# Designing a minibinder against an alpha-D-phosphohexomutase domain

The target is the alpha-D-phosphohexomutase C-terminal domain-containing protein from a Verrucomicrobiota bacterium.

Target sequence: MFCEVAAYAKSRGQTVDELLDEVFANFGYFAEKNGSLVFEGAEGAAKIARLAKSYGTDAFSEVLGSRVVNIKNFESDMIEDIEGDLVPKEKMSIFELEDGMRIAVRPSGTEPKIKYYLFAQRRPENGKFDAAELARIKAQVGEKLDRLWDWLQKDAESRMTASDT

Starting binder: QDDDEIEEFRIMFLLYPGPEDIPYVAMRALYGLLQYFEDFYDSGDYDDDEEFRKLRRMARRALRLLKRILQ

Co-folded model of the target and the binder:
């Protein structure tokens, strides 16, 4: 796969980095960030289970000023991939935000860990980004992903301290 | 480890469900995550893994669409 992409870039007279910047400029800058929370000790699995459940019972409605517009629950929903094949059921939910941010939340079945997969983007409104715009957009999207991860960590701490006794 | 990286690749395709996201899938193929994955795959360890073959096929399809769009 990578060799095929490198050959394509070469056929266009480009380095791989130049091809990437062309894609970003024409279609928007897209980036992702992954994170995890791990709870050690005898109660770690129970904490993870409670935190994971809370995302269903008290689902996000707004994140960093952006409303949640869709939730895909891969355990309960029939979800198709981009080829139209049904995705096997798993304990994962994807939250889609109005501004194009997406958050996947996936508890581990074997470790006291929850994984988060974060996506953010900025698309050009007219035409394409020039080089200076693209540089600013990359920085802005990167900063947004950092703020999103920080927000998620604080939200998770709040959920775990808000016991429902 | 290697299973975590395969899961990251799989999750990537689920995060980008529309045709407008296909250029991003092709870009993930360019960042070397797939290079690490392809190097390990060329060793034969994942040749019989249907999920891995499907992910590779989808990434190749995404690259073909990207080539067409960028014409």
């Amino acid at each position: 796969m990578f060799c095929e992409v490198a050959a394509y870039a070469k056929s266009r007279g480009q380095t791989v980095d130049e091809l990437l910047d062309e894609v970003f400029a024409n279609f928007g800058y897209f980036a992702e960030k992954n994170g995890s929370l791990v709870f050690e000790g005898a109660e770690g699995a129970a904490k993870i289970a409670r935190l994971a459940k809370s995302y269903g019972t008290d689902a996000f409605s707004e994140v960093l000023g952006s409303r949640v517009v869709n939730i895909k629950n891969f355990e309960s929903d029939m979800i198709e991939d981009i080829e139209g094949d049904l995705v096997p059921k798993e304990k994962m939910s994807i939250f889609e935000l109005e501004d194009g941010m997406r958050i996947a939340v996936r508890p581990s079945g074997t470790e006291p860990k929850i994984k988060y997969y974060l996506f953010a983007q900025r698309r050009p409104e007219n035409g394409k980004f020039d080089a200076a715009e693209l540089a600013r957009i990359k920085a802005q999207v990167g900063e947004k992903l950092d703020r999103l991860w920080d927000w998620l960590q604080k939200d998770a701490e709040s959920r775990m301290t808000a016991s429902d006794t | 480890q290697d299973d975590d990286e395969i899961e990251e690749f799989r999750i990537m395709f689920l995060l980008y469900p529309g045709p407008e996201d296909i250029p991003y899938v092709a870009m993930r193929a360019l960042y070397g995550l797939l290079q690490y994955f392809e190097d390990f795959y060329d060793s034969g360890d994942y040749d019989d893994d249907e999920e891995f073959r499907k992910l590779r096929r989808m990434a190749r399809r995404a690259l073909r669409l990207l080539k067409r769009i960028l014409q």

All structures and binding effects here are model predictions, so experiments might show something different.

## The binder's first helix and the target's strands

Round 1 tests M12A+L15A+Y24G+L33Y, and the predicted verdict is a gain. In the binder's first helix, Ala12 and Ala15 both reach target Phe119, and Ala15 keeps the leucine's contacts with target Ile94 and Arg102. Smaller side chains may let this helix sit closer to the strands. In the second helix, Gly24 gives up most of the packing on target Phe30, while Tyr33 finds target Phe2. The credit is shared, and this becomes the template.

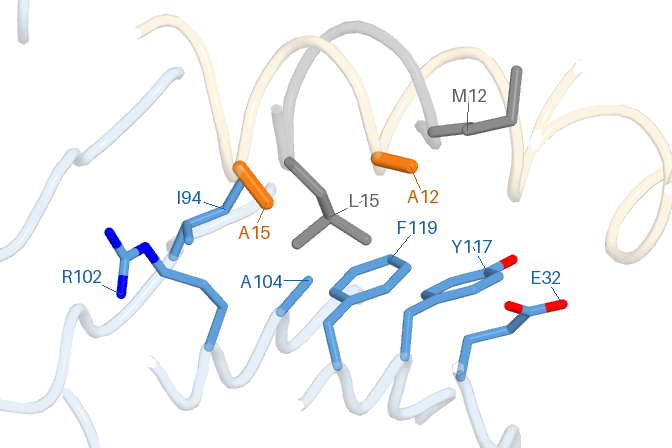
L15A and M12A near target Ile94, Arg102 and Phe119, with old side chains in gray, new ones in orange and target residues in blue. Here and below, any dashes link polar atoms that lie close in one sampled model; the description keeps to bonds found in a majority of the models.

Round 2, E8F+I11L, is probably a neutral change in the model. Binder Phe8 spreads over target Glu32, Lys33, Asn34, Tyr117 and Phe119 but loses the hydrogen bond to Asn34. Binder Leu11 keeps the isoleucine's partners. With Ala12 losing target Phe119, gains and losses may cancel. The template stays.

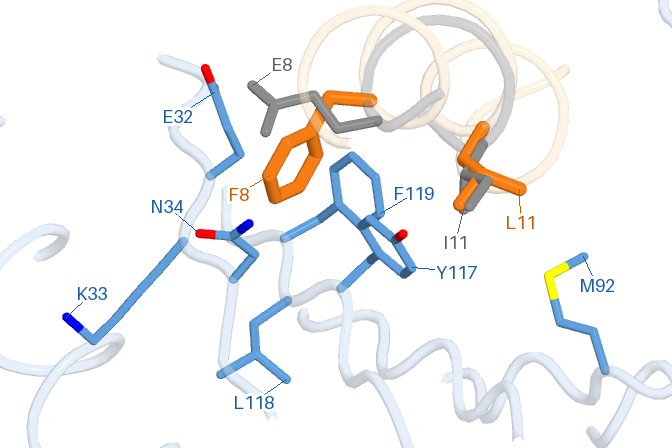
E8F and I11L beside target Glu32, Asn34, Met92, Tyr117 and Phe119.

In round 3, the D4L+L34E+R60F variant is expected to bind about as well as the template. The binder loses salt bridges from Asp4 to target Lys115 and from Arg60 to target Glu4, and Glu34 gives up the leucine's packing on target Phe2, Val5 and Val16. Binder Lys54 gains a bridge to target Glu83, but the contacts hardly explain the tie. Nothing is kept.

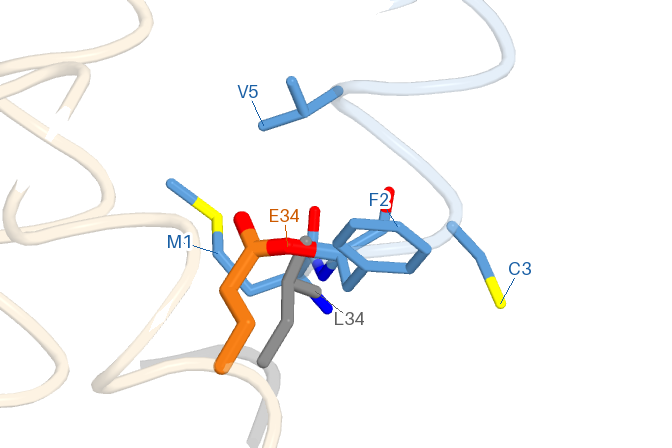
L34E near target Phe2, Cys3 and Val5, with the old binder laid onto the new pose.

With round 4's L14A+A15W+R28W, predicted binding suffers badly. The model cannot place the variant with confidence, so only the old contacts offer clues. Binder Leu14 covers target Phe74 and Val87, Arg28 pairs with target Glu32, and Ala15 sits against the strands, where tryptophan may not fit. Any of these could matter, and all three are retained.

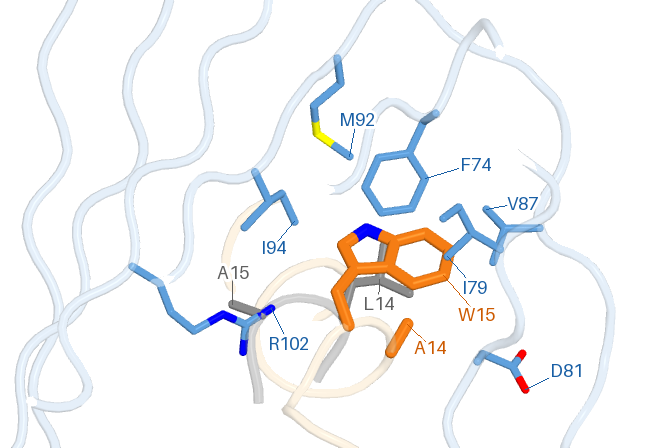
A15W and L14A with target Phe74, Val87, Ile94 and Arg102.

## Charged contacts along the strands and loops

Round 5 tries D4E+D21E and comes out as a predicted loss, again without a reliable pose. The binder's aspartates pair with target Lys115 and Arg123. Glutamate keeps the charge but adds a carbon, which might misalign either salt bridge. The template is unchanged.

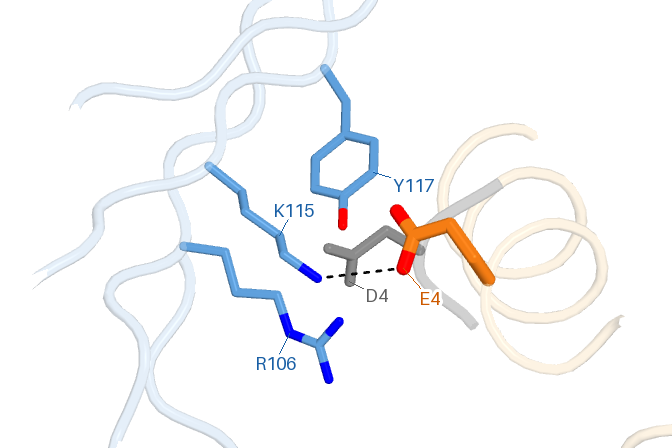
D4E near target Arg106, Lys115 and Tyr117.

Round 6's E8R+I69A is probably a better binder, going by the prediction. Binder Glu8 sits close to target Glu32, like charge against like. Arginine turns that into a salt bridge while still touching target Asn34 and Tyr117, a plausible source of the gain. In the third helix, Ala69 keeps the contact with target Phe27. Both substitutions enter the template.

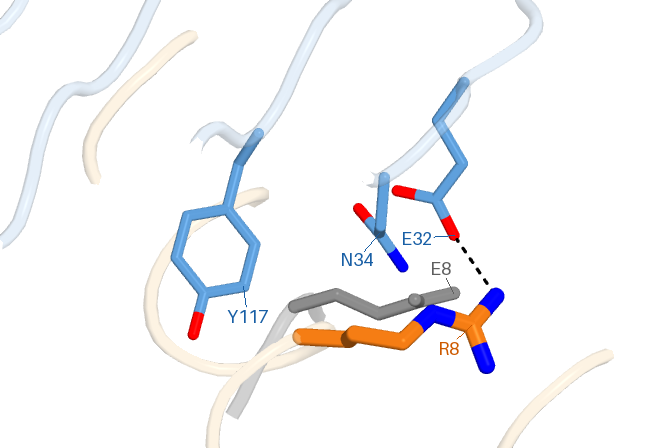
E8R beside target Glu32, Asn34 and Tyr117.

In round 7, E7D+D21A+F37Y is predicted to bind less tightly than the template. Binder Asp7 still pairs with target Arg106, and position 37 has no steady contact either way. Ala21 cannot make the salt bridge to target Arg123, which looks like the clearest cost. The set is dropped.

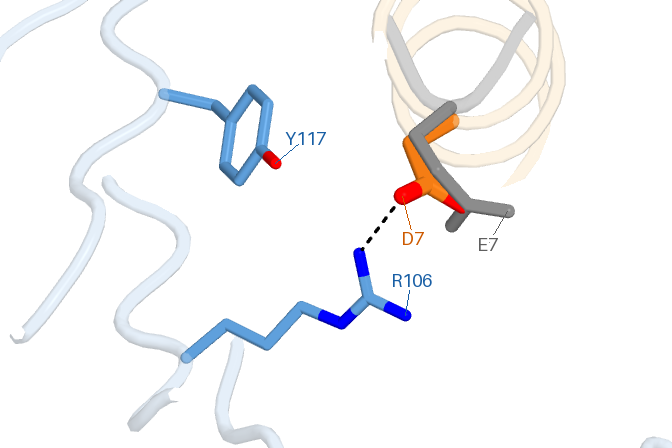
E7D beside target Arg106 and Tyr117.

For E20K+R28E+L70S in round 8, modelled binding suffers. Binder Lys20 keeps its backbone hydrogen bond to target Arg123. Glu28 packs on target Phe24 and Phe30 but forfeits the salt bridge to Glu32, an acidic partner that an acid should suit poorly. Ser70 lets go of target Glu22 and Phe27, perhaps being too short. The template stands.

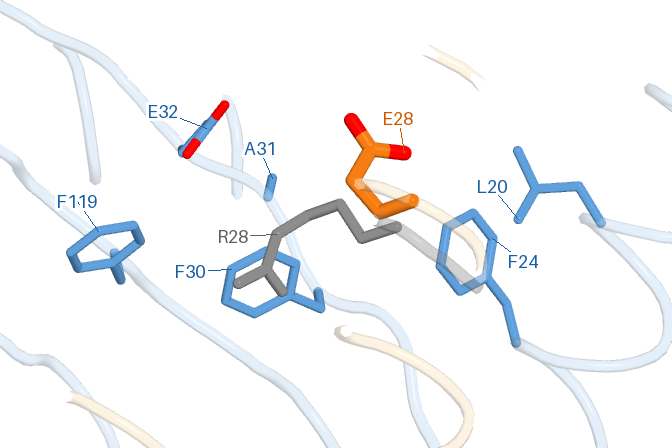
R28E among target Phe24, Phe30 and Glu32.

## The target's helices and the binder's first loop

Round 9 tests I22Q+M27A+S43V, and the predicted verdict is a large gain. In the binder's second helix, Met27 lies on target Leu19, Leu20 and Val23, whereas Ala27 touches Val23 and Phe24. Gln22 only grazes target Ile82, and Val43 makes no steady contact.

Elsewhere, binder Tyr16 gains target Gln121 and Asp21 gains target Phe30, while the salt bridges from binder Lys54 and Arg57 to the target's acidic loop disappear. The smaller residue at 27 may let the binder settle differently, though no variant isolates it. This is the new template.

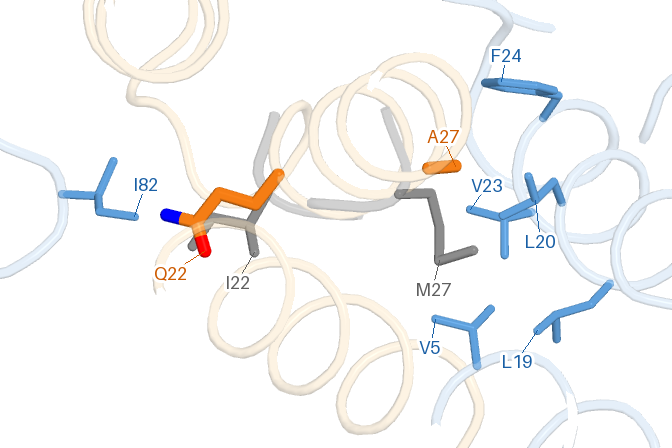
M27A and I22Q with target Leu19, Leu20, Val23, Phe24 and Ile82.

Round 10, A15Y+L63Y+K67F, is probably a much worse binder, and the model finds no dependable pose. Rings replace binder Ala15 against target Arg102 and Phe119, Leu63 against target Met1, Glu4 and Val5, and Lys67 against target Tyr8. Crowding is a reasonable guess, especially as round 4 also enlarges position 15. None is adopted.

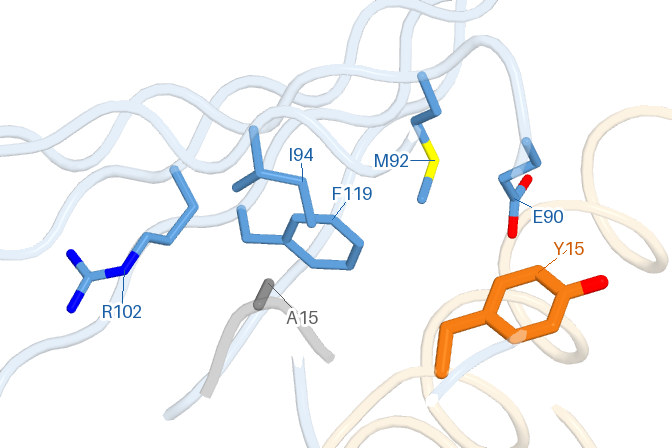
A15Y near target Ile94, Arg102 and Phe119, with the variant laid onto the earlier design's pose.

The Y16D+L70Y variant of round 11 is expected to bind far less tightly than the template. Tyr16, in the binder's first loop, packs on target Phe30, Arg102, Phe119 and Gln121 and hydrogen-bonds to the backbone of Gly100. Aspartate keeps only a glancing touch on Phe30, and binder Asp21 also loses its salt bridge. Tyr70 adds target Glu22 and Phe27 to its partners, so the missing ring at 16 is the likelier culprit. The template stays.

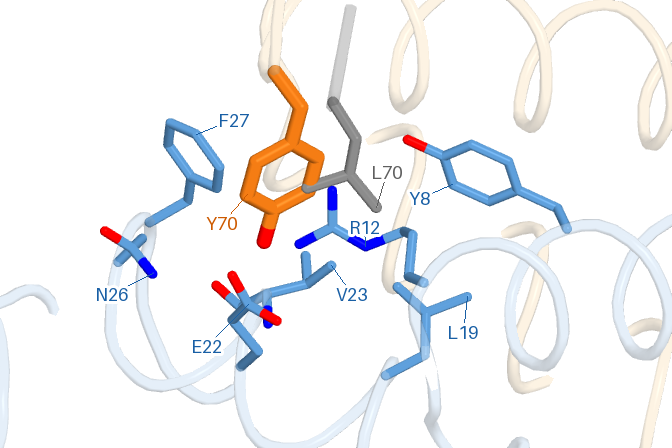
L70Y beside target Arg12, Glu22, Val23 and Phe27.

With F13I+Y33R+R56N+L65Y in round 12, predicted binding drops sharply. Binder position 13 loses target Ile82, position 33 loses target Met1, and Asn56 barely reaches that methionine. Tyr65 makes no steady contact. Losing two aromatic rings from nonpolar partners may add up, but the four effects cannot be separated. All are discarded.

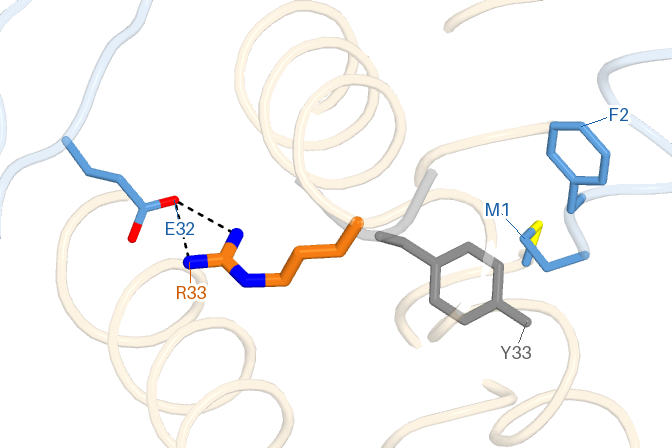
Y33R near target Met1 and Phe2.

## Around target Phe30, Glu32 and Arg102

Round 13 tries R28H+F37Y+L66I and registers a predicted gain. Binder Arg28 by now packs on target Phe24, Phe30 and Ala31 without its earlier salt bridge. His28 hydrogen-bonds to target Glu32 and the backbone of Phe30, so a compact polar ring seems to suit this strand. Binder Tyr37 keeps target Phe2, while Ile66 retains only target Val23. All three join the template, including F37Y, which is also in round 7's losing set.

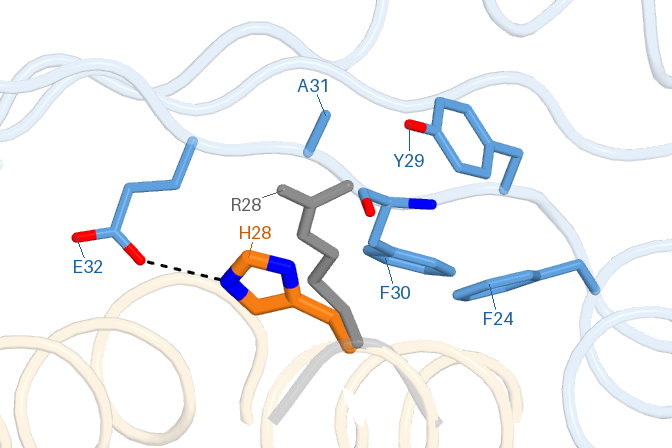
R28H beside target Phe30, Ala31 and Glu32.

Round 14's E7D+D21A+A29I is probably a worse binder in the model. As in round 7, binder Asp7 holds target Arg106 while Ala21 loses Arg123, and a new backbone hydrogen bond to target Gln121 apparently does not compensate. Ile29 makes no steady contact. The repeat points to Asp21, though E7D accompanies D21A both times. The template is kept.

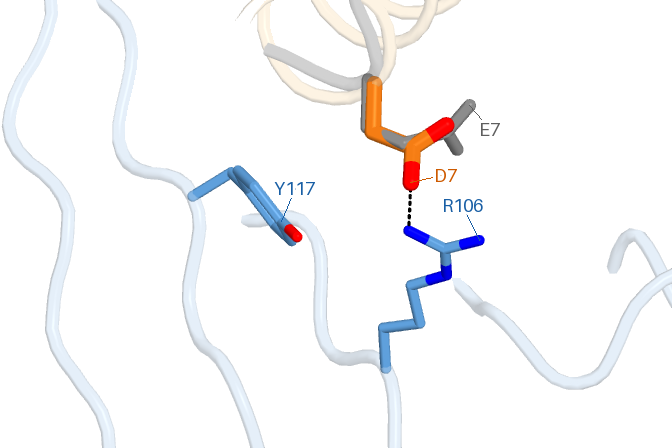
E7D with target Arg106 and Tyr117.

In round 15, A15L+Y16H+R61E is predicted to bind much less tightly than the template. Binder Leu15 keeps its packing partners but loses the backbone hydrogen bond to target Arg102. His16 leaves the tyrosine's whole site for target Ile82, and position 61 only brushes that residue before and after. As in round 11, the loss of Tyr16's contacts is a likely cause. Nothing carries forward.

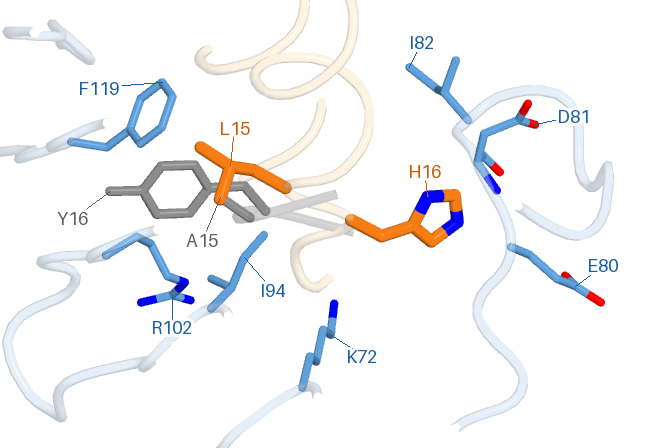
Y16H and A15L with target Ile82, Ile94, Arg102 and Phe119.

For A15L+G24A+R61I in round 16, modelled binding suffers. Binder Ala24 makes the same faint contacts as glycine, and Ile61 packs on target Glu83. Leu15 shifts its backbone hydrogen bond from target Arg102 to Lys72, and the neighboring Tyr16 loses target Phe30, Gly100 and Arg102. This suggests that bulk at 15 displaces the tyrosine. The template stands.

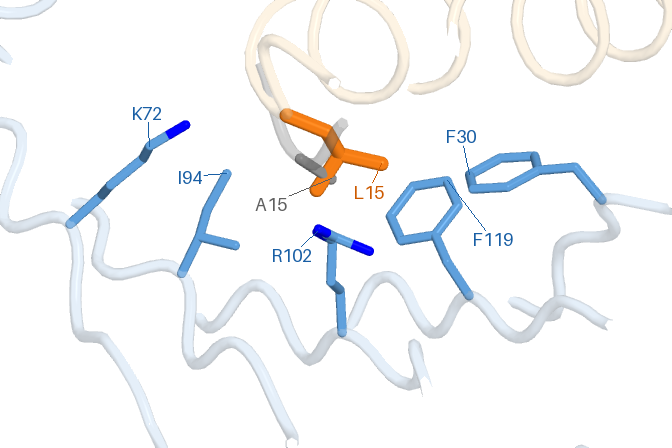
A15L among target Phe30, Lys72, Arg102 and Phe119.

## Around target Leu20 and Phe24

Round 17 tests D4E+Y31Q+D45G, and the predicted verdict is a gain. In the binder's second helix, Gln31 keeps target Leu20 and adds Phe24, which His28 now touches too. The slimmer side chain may allow a closer fit. Binder Glu4 barely reaches target Lys115, and loop position 45 has no steady contact either way. All three are kept, so D4E, part of round 5's loss, is tolerated in this setting.

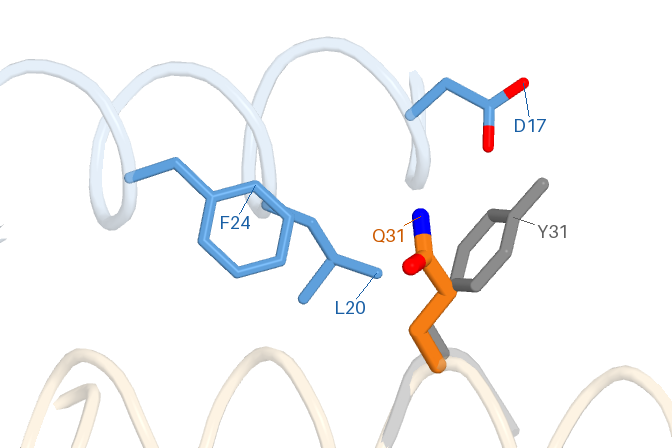
Y31Q near target Asp17, Leu20 and Phe24.

## What the target wants from a binder

The round 17 design is the best overall, with a confidently modelled interface and far better predicted binding than the start.

Final binder: QDDEEIERFRIAFLAYPGPEDQPGVAAHALQGYLQYYEDFYDVGGYDDDEEFRKLRRMARRALRLIKRALQ

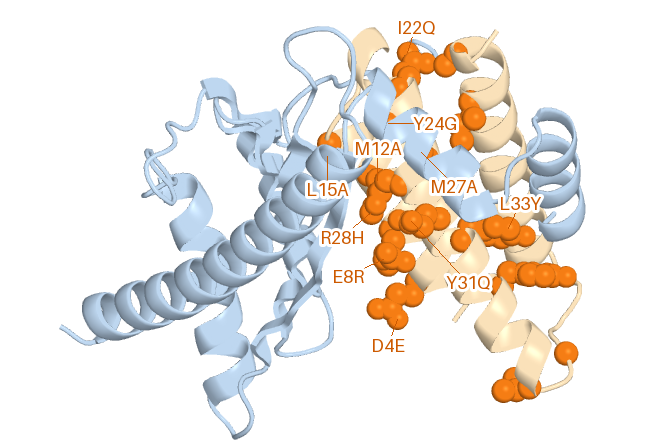
The whole final complex, with the target in pale blue, the binder in pale orange and side chains that differ from the start as orange spheres.

Against the target's strands, the predictions favor small residues at binder positions 12 and 15, beside Tyr16 with its ring packing and hydrogen bond. Nonpolar Ile11, Phe13 and Leu14 cover target Met92, Ile82, Phe74 and Val87. The favored polar pairings are binder Arg8 and His28 with target Glu32, binder Asp21 with target Arg123, and binder Glu7 with target Arg106.

Against the target's helices, the predictions favor compact Ala27 and slim Gln31 around target Phe24, aromatic rings at 33 and 37 over target Met1 and Phe2, and leucines at 63 and 70. The early salt bridges from binder Lys54 and Arg57 appear dispensable.

The changes to avoid, by these predictions, are enlarging position 15, replacing Tyr16, removing the charge at 21 and placing an acid near target Glu32. Since every round combines substitutions, each of these preferences is an inference from the contacts and outcomes together.